Replacements in a minibinder against a CopG domain protein

The target was a ribbon-helix-helix protein CopG domain-containing protein from Acidobacteriota.

Target sequence: MVRIQLDLPDEQVKELDVLMEKTGLTTRKDLFNNALTLFQWAVKAKEAERIIASVDEEGKTAKELVMPALENIRVPTVVTAGRNKGKR

Starting binder sequence: MKIEIEVKGKKKEKFKEYLKKNKRRKAFLVTMTKEDAEDLRAGNLKSFEAILDVIDKNGEIIEFPLTFKLQ

Computed backbone of the complex, before any changes:
């Protein structure tokens, strides 16, 4: 087991406490695990060359989530490096 | 109805249950191909496919492959 320690500004800690209250999460460990689950999901989507989008009920737009850390992800393309992306 | 959403196969009933629990939803958070997203933004698509992932309390993912049919 490895202990992880974070030094955060007091104001940011207050924001974490607000998030815990809104979500019903009772420990900072649970908050971290939920946040990590969401981020891991996003990483897998980017590794699969997909974007993350909000599609409204009217279908008029896909609003893309863009985060620098997610855009740094390198796609493993060894076998498919020459594959044509025109297929839909 | 402005958009028609179809789910394939065995997950149709689970998707209906999800919709009942989330009646106030105004948007779907999905993943889709970059090409389809670009075409949708340009107004070039009458339908597109996207994956809705629902994450349960245990962190398990239920995938709903959806087809969105636009007016």
């Amino acid at each position: 087991m490895v202990r992880i320690q974070l030094d955060l500004p007091d104001e940011q800690v207050k924001e974490l406490d607000v998030l815990m209250e809104k979500t019903g999460l009772t420990t900072r460990k649970d908050l971290f695990n939920n946040a990590l689950t969401l981020f891991q999901w996003a990483v897998k989507a980017k590794e699969a060359e997909r974007i993350i989008a909000s599609v409204d009920e009217e279908g008029k737009t896909a609003k893309e989530l863009v985060m620098p850390a997610l855009e740094n992800i390198r796609v493993p393309t060894v076998v498919t490096a020459g594959r044509n992306k025109g297929k839909r | 109805m402005k958009i028609e959403i179809e789910v394939k196969g065995k997950k149709k009933e689970k998707f209906k249950e999800y919709l009942k629990k989330n009646k106030r939803r105004k948007a779907f958070l999905v993943t889709m191909t970059k090409e389809d997203a670009e075409d949708l933004r340009a107004g070039n698509l009458k339908s597109f496919e996207a994956i809705l992932d629902v994450i349960d309390k245990n962190g398990e993912i239920i995938e709903f492959p959806l087809t969105f049919k636009l007016q």

Every structure and change in binding described here was computed, not measured.

The first mutant, I3L+V30M+M32E+D53W, had the starting design as its reference. Binder I3 lay against target E57, V30 and M32 made backbone hydrogen bonds with target A53 and I51, and D53 hydrogen-bonded to target W41. As a variant of the reference, it was predicted to be a much weaker binder. It could not be placed reliably on the target. A charge beside nonpolar target I51 or crowding at target W41 may have contributed, but no replacement was isolated.

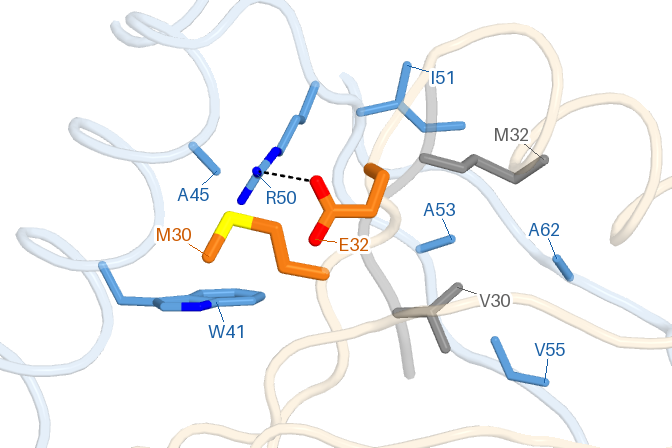
V30M and M32E near target I51 and A53, with old side chains gray, new ones orange and target residues blue. In every panel, a dashed line is a polar contact in that particular model; the text follows the consensus of the predictions, so the two can differ.

In I3L+E49N, the binder changed at I3, resting on target E57, and E49, which grazed target R50. Essentially no effect on affinity was expected, and the reference stayed. Leucine spread over target E57, E58 and G59, while asparagine found no lasting partner. Touching more of this loop was apparently not enough.

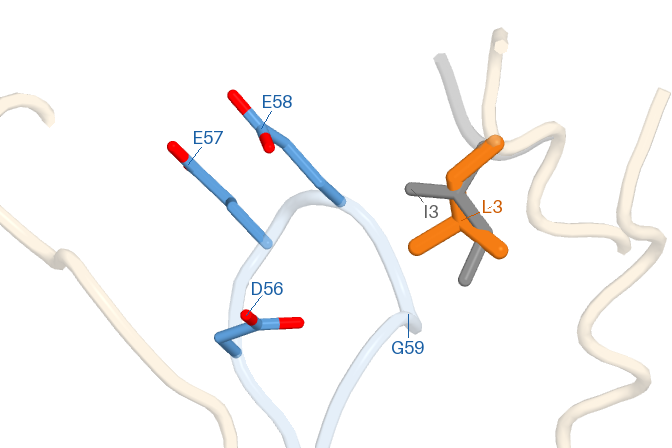
I3L beside target D56, E57, E58 and G59.

K2R+F48M replaced binder K2, at the edge of target E58, and F48, which sat on target V55. The pair lowered predicted affinity and was dropped. Methionine still reached target V55, arginine made no steady contact, and binder K34 left target I51. A flexible methionine may fill this site less well than an aromatic ring.

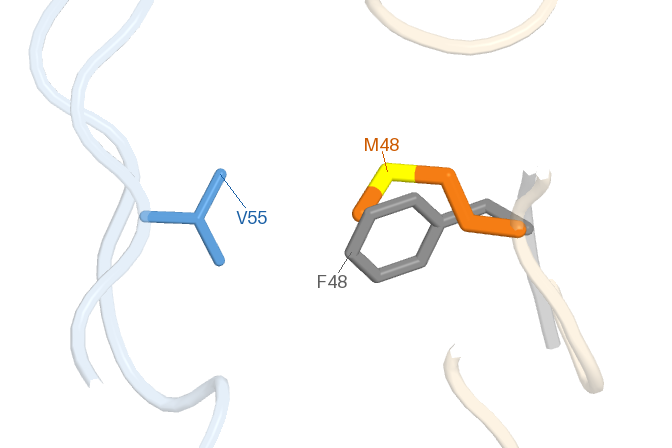
F48M next to target V55.

M1G+M32I+T33S altered binder M1, which had no steady partner, M32, which lay on target I51 and bonded to its backbone, and T33, which brushed target R50 and I51. All told, this mutant bound more strongly in the prediction and became the reference. I32 kept both interactions, G1 and S33 touched only lightly, and binder K34 moved from target I51 to E49, gaining a backbone hydrogen bond. Isoleucine favors strands and may have steadied the pairing between the chains, though the three replacements cannot be separated.

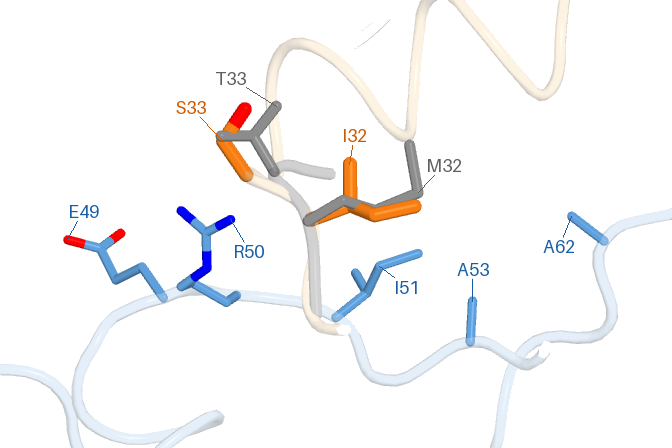
M32I and T33S near target E49, R50 and I51.

T31V+F68K changed binder T31, which nestled against target W41 and R50 and hydrogen-bonded to the latter, and F68, which covered target V55. In their presence, modelled binding appeared greatly diminished, so neither was kept. No dependable complex emerged. Valine resembles threonine in shape but lacks its hydroxyl, and lysine brings charge to a nonpolar contact, so either could have been costly.

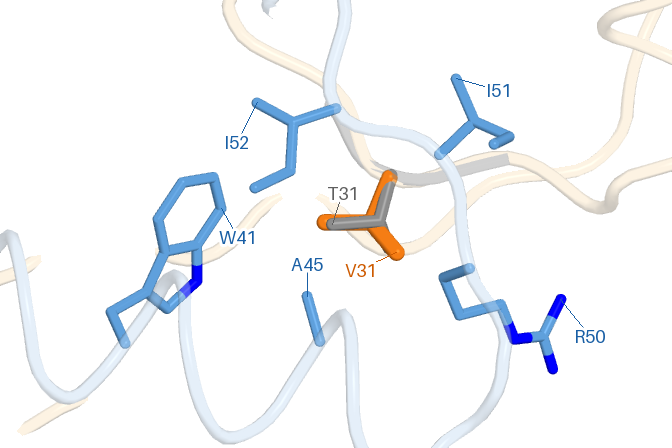
T31V among target W41, A45 and R50.

G1E+K26R+V30W+T31I involved binder G1, lightly touching target E58 to K60, K26 and V30, backbone partners of target E57 and A53, and T31, against target W41 and R50. Taken as a whole, the mutant was predicted to bind far less tightly than the reference and was discarded. Its position on the target was uncertain. Losing the threonine hydroxyl again is one possible cause, and fitting a bulky tryptophan into the pairing strand is another.

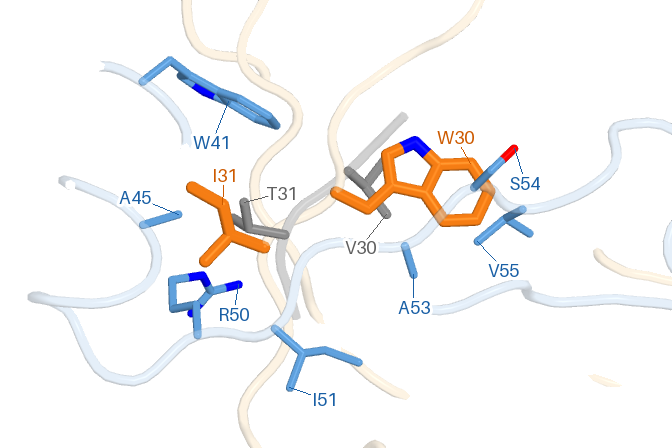
T31I and V30W, laid onto the earlier design's pose, near target W41, R50 and A53.

R25K+I32M+I62G replaced binder R25, salt-bridged to target E57, I32, on target I51, and I62, which had no steady target contact. This variant of the reference was a much weaker predicted binder and was set aside. K25 only skimmed target E57, M32 preserved the contacts at its position, and binder K34 stopped packing against target E49. Besides the lost salt bridge, glycine may have loosened the binder's own sheet, since it removes a side chain and makes the backbone more flexible.

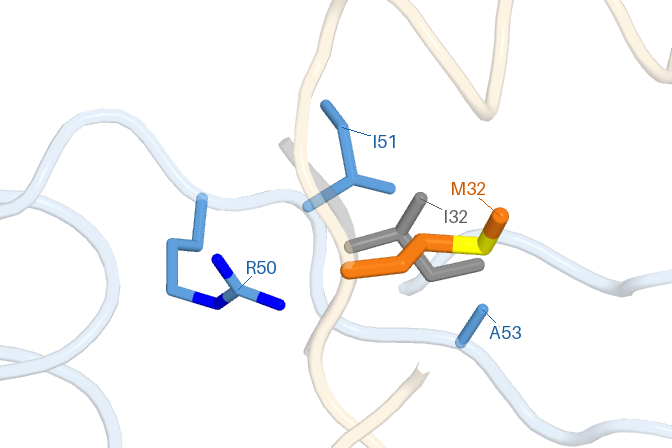
I32M beside target R50, I51 and A53.

G1Y+K2N+R25V+A37I changed binder G1 and K2, both grazing target E58, R25, the salt-bridge partner of target E57, and A37, a helix residue against target I51. The computed effect on affinity was severely detrimental, leaving the reference in place. Without a trustworthy pose the cause remained open, although the space beside target I51 may suit alanine better than the larger isoleucine.

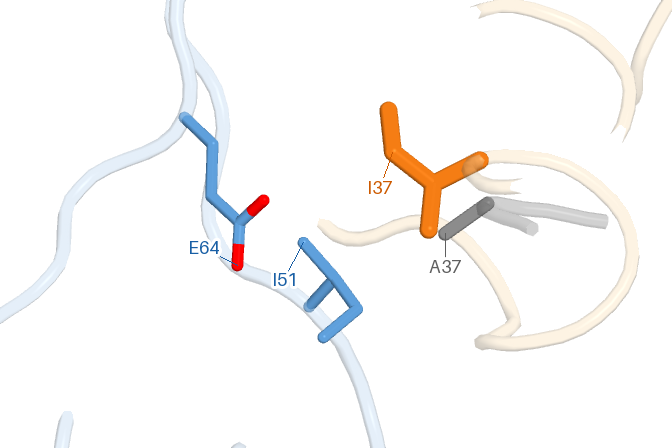
A37I near target I51 and E64.

In I3L+R25P, the outgoing binder residues were I3, by then against target G59, and R25, bridged to target E57. These replacements raised predicted affinity, giving a new reference. L3 reached target E57 as well as G59, and although P25 hardly touched target E57, binder R24 took over the salt bridge. Binder F28 lost its packing against target E57, and K34 its backbone bond to target E49. Since I3L had looked neutral alongside E49N, proline plausibly helped by shaping the loop so that the neighboring arginine could engage.

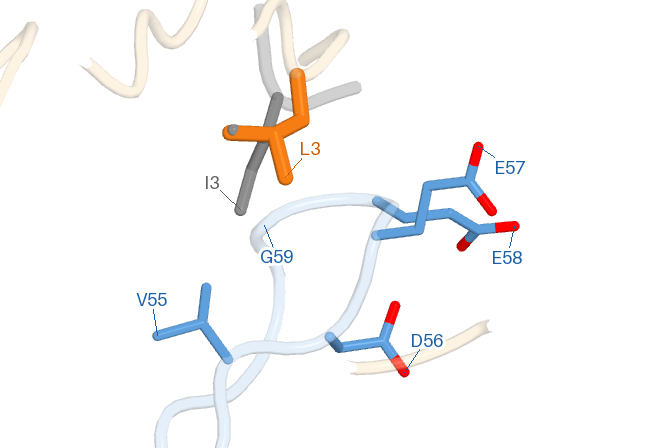
I3L alongside target V55 through G59.

I5P+N22T+A27S+S33A altered binder I5 and N22, neither in steady contact, A27, which skimmed target S54 to E57, and S33, which brushed target R50. All told, the mutant was predicted to bind more strongly, and all four replacements were carried forward. P5 settled against target E57, while T22 stayed clear and S27 and A33 remained marginal. Binder K2, L3 and F28 gained packing on target E58, K60 and E57 respectively, as L3 gave up packing on target E57 and L29 on target I52. The benefit may reflect a better fit between the binder's first strand and the target's loop.

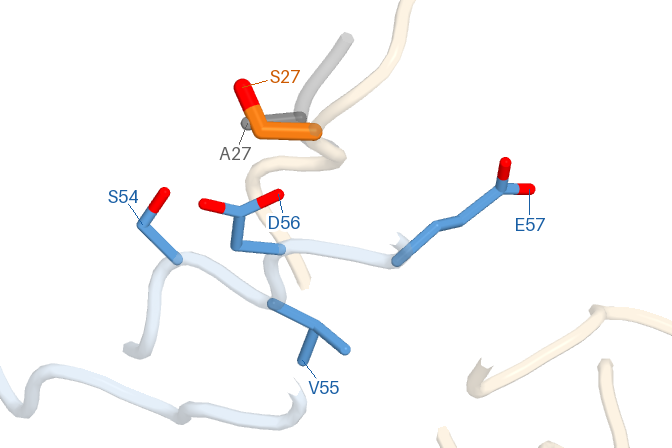
A27S beside target S54, V55, D56 and E57.

R24N+L29F+A33E+E35I replaced binder R24, bridged to target E57, L29, against target W41, A33, just touching target E49 and R50, and the unengaged E35. With these present, predicted binding appeared diminished, and the reference stood. F29 spread across target W41, I52, A53 and S54, and E33 formed a salt bridge with target R88, but N24 and I35 had no lasting contacts. The new interactions perhaps failed to repay the lost bridge to target E57.

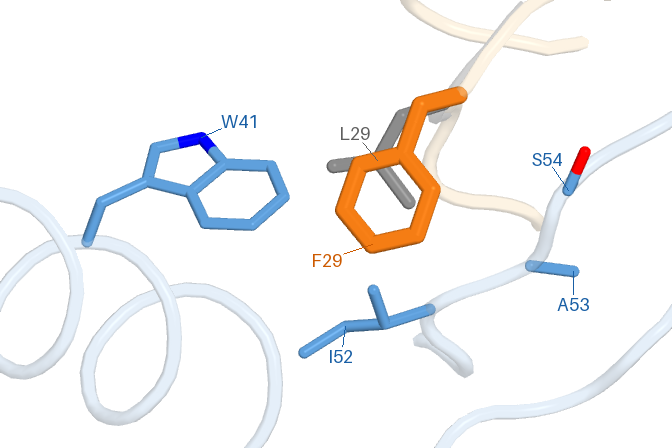
L29F among target W41, I52, A53 and S54.

K26R+K34E changed two binder lysines whose backbones bonded to target E57 and E49 respectively. By the prediction, this mutant might well bind as tightly as the reference, which was retained. Both backbone bonds survived. R26 added a salt bridge to target D56, while E34 lost the packing against target E49. Gain and loss may have cancelled, or both side chains may have mattered little here.

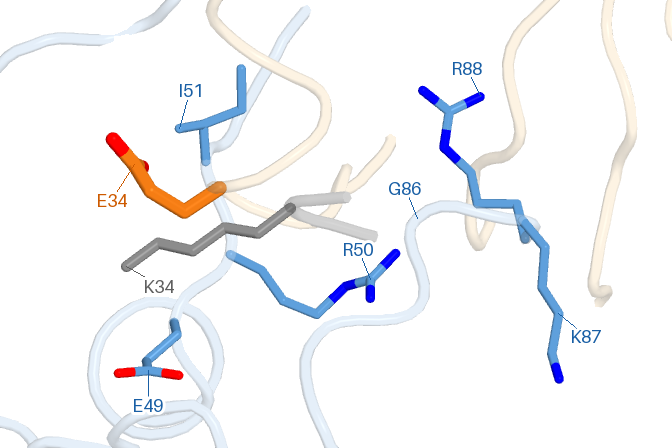
K34E near target E49, R50 and R88.

S27N+L29K+K34N+I51E affected binder S27, lightly touching target S54 to D56, and binder L29, K34 and I51, which leaned on target W41, E49 and R50 respectively. As a variant of the reference, it was a weaker binder in the model and was not kept. N27 and K29 hydrogen-bonded to target S54, and N34 held target E49 while reaching R50. However, K29 had left target W41, and E51 scarcely met target R50. The added polar contacts were probably a poor exchange for nonpolar packing.

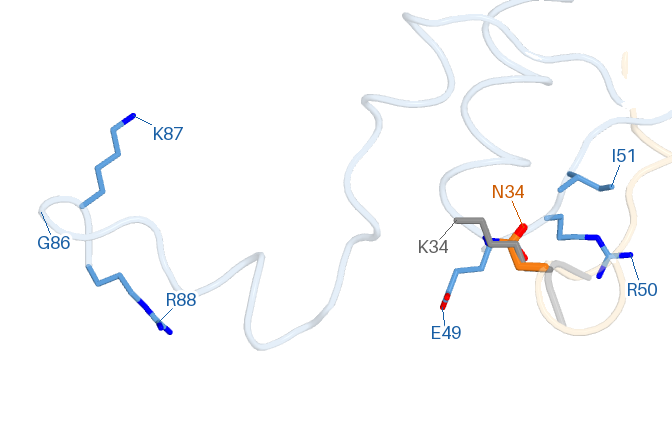
K34N near target E49, R50 and I51.

K26Y+F68W replaced binder K26, a backbone partner of target E57, and F68, on target V55. The expected effect on affinity was detrimental, so the reference remained. W68 covered target V55, E58 and G59 and bonded to the backbone of target E57, but binder Y26 and L3 both lacked the backbone bonds that the reference made to that residue. The larger rings may have shifted the target's loop away from its pairing partners.

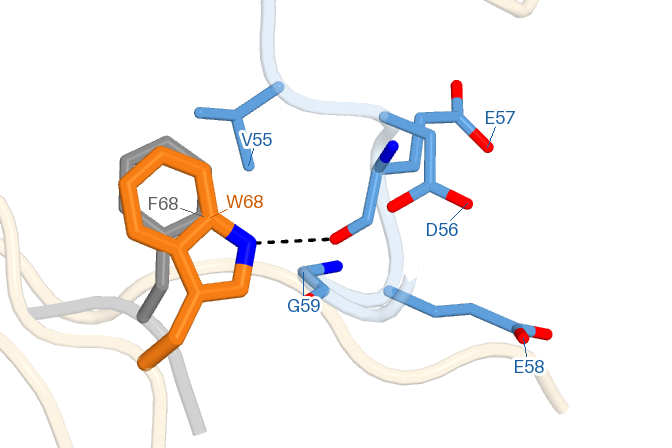
F68W beside target V55, E57, E58 and G59.

L3Y+K34R+D53A changed binder L3, which bonded to the backbone of target E57 and lay on K60, K34, paired with target E49, and D53, hydrogen-bonded to target W41. The combination sharply lowered computed affinity and was rejected. R34 added a salt bridge to target E49, but Y3 traded both leucine contacts for target G59, and binder A53 touched target W41 without a hydrogen bond. Binder E4 also came close to the like-charged target E57. Lost hydrogen bonds and repulsion could each have contributed.

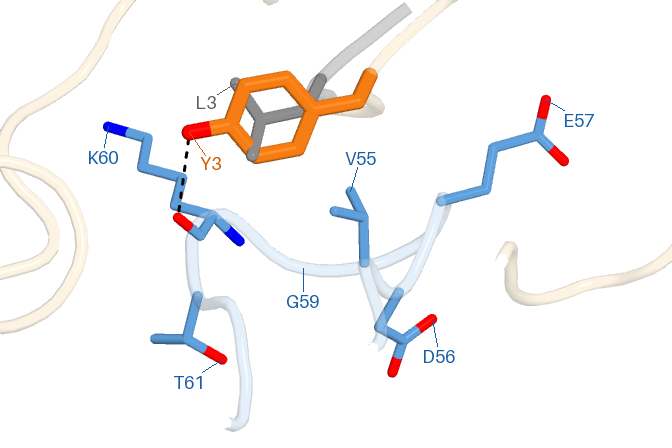
L3Y near target E57, G59 and K60.

In F28Y+E35Q, the outgoing binder F28 paired with the backbone of target V55 and rested on target E57, while E35 had no steady partner. Overall, predicted binding was hardly different, and the reference was unchanged. Y28 kept both contacts and added a hydrogen bond to target E57, with Q35 still unengaged. That bond may have gained little because both groups could otherwise bond to water.

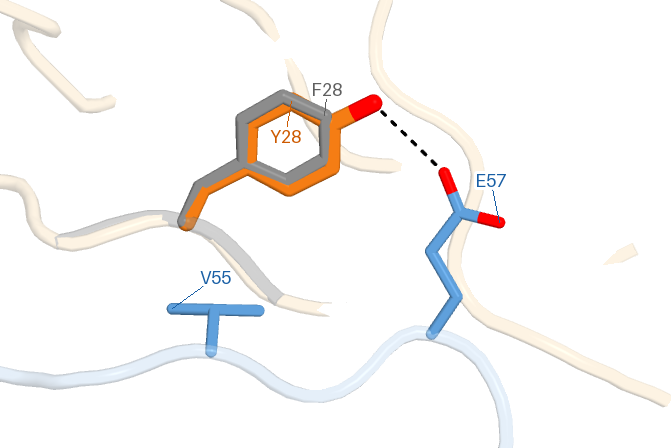
F28Y next to target V55 and E57.

K26R+E35Q+E38R+F68V altered binder K26, backbone-bonded to target E57, E35 and E38, without lasting contacts, and F68, against target V55. With these replacements, modelled binding appeared greatly diminished, and none was adopted. R26 kept its backbone bond, Q35 and R38 stayed unengaged, and V68 hardly reached target V55. Binder L3 shifted toward target V55 and lost its backbone bond to target E57. Because K26R and E35Q had appeared in neutral mutants, suspicion fell on the smaller side chain at 68, although E38R could not be excluded.

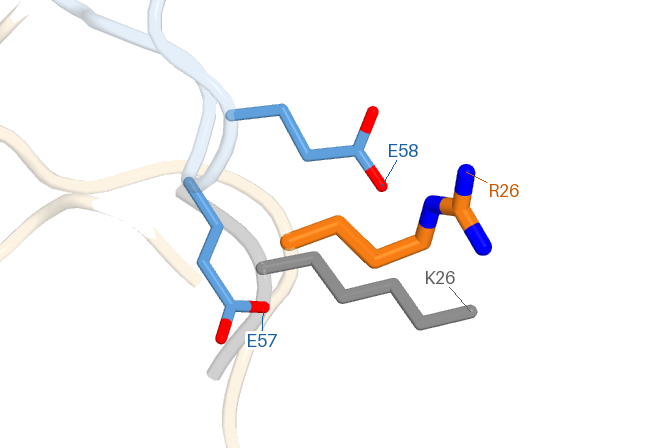
K26R beside target E57 and E58.

T31Y+A33D replaced binder T31, which touched target W41 and hydrogen-bonded to target R50, and A33, at the fringe of target E49 and R50. Taken by itself, this mutant was expected to bind far less tightly than the reference and was dropped. Y31 hydrogen-bonded to target W41 and contacted target A45 and R50, while D33 formed a salt bridge with target R50. Yet the threonine's hydrogen bonds were gone, as was the packing of binder K34 on target E49 and binder I51 on target R50. Tyrosine may have been too large to preserve this arrangement.

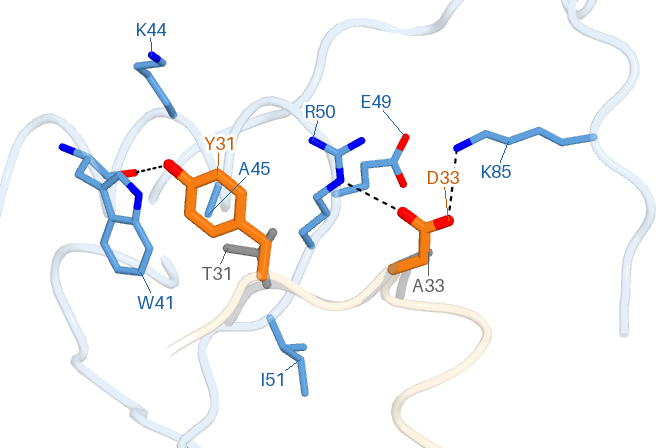
T31Y and A33D among target W41, A45, E49 and R50.

The best design overall was the tenth mutant, carrying M1G+I3L+I5P+N22T+R25P+A27S+M32I+T33A relative to the start. It was predicted to bind far better than the starting design, with a confidently modelled interface.

Final binder sequence: GKLEPEVKGKKKEKFKEYLKKTKRPKSFLVTIAKEDAEDLRAGNLKSFEAILDVIDKNGEIIEFPLTFKLQ

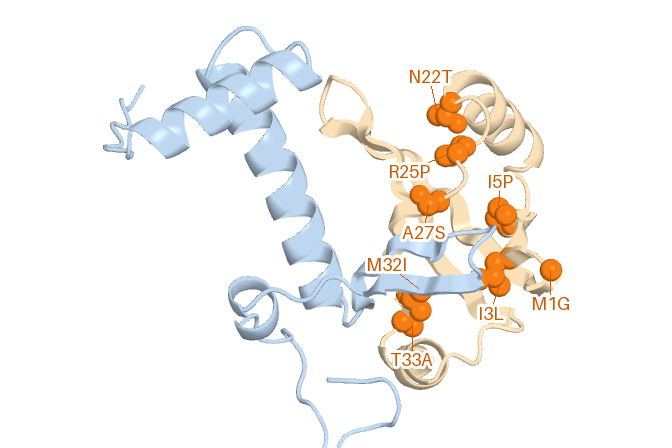
The whole final complex, with the target pale blue, the binder pale orange and side chains that differ from the start as orange spheres.

The predictions favor a binder that pairs its backbone with the target's strand, through binder positions 26, 28, 30, 32 and 34 against target E57, V55, A53, I51 and E49. Around that pairing they favor nonpolar side chains of fitting size: binder I32 and a small A37 at target I51, F48 and F68 at target V55, L29 at target W41, and binder I51 at target R50. Compact polar residues are preferred at binder T31 and D53, which hydrogen-bond to target R50 and W41. At the target's acidic E57 and E58 loop, the favored arrangement combines positive binder K2 and R24 with L3 and prolines at 5 and 25.

Because replacements always came in groups, these preferences are inferences. The predictions argue against putting charges into nonpolar contacts, replacing binder T31 or D53, changing the size of binder F68, and accepting extra contacts at the price of existing backbone hydrogen bonds.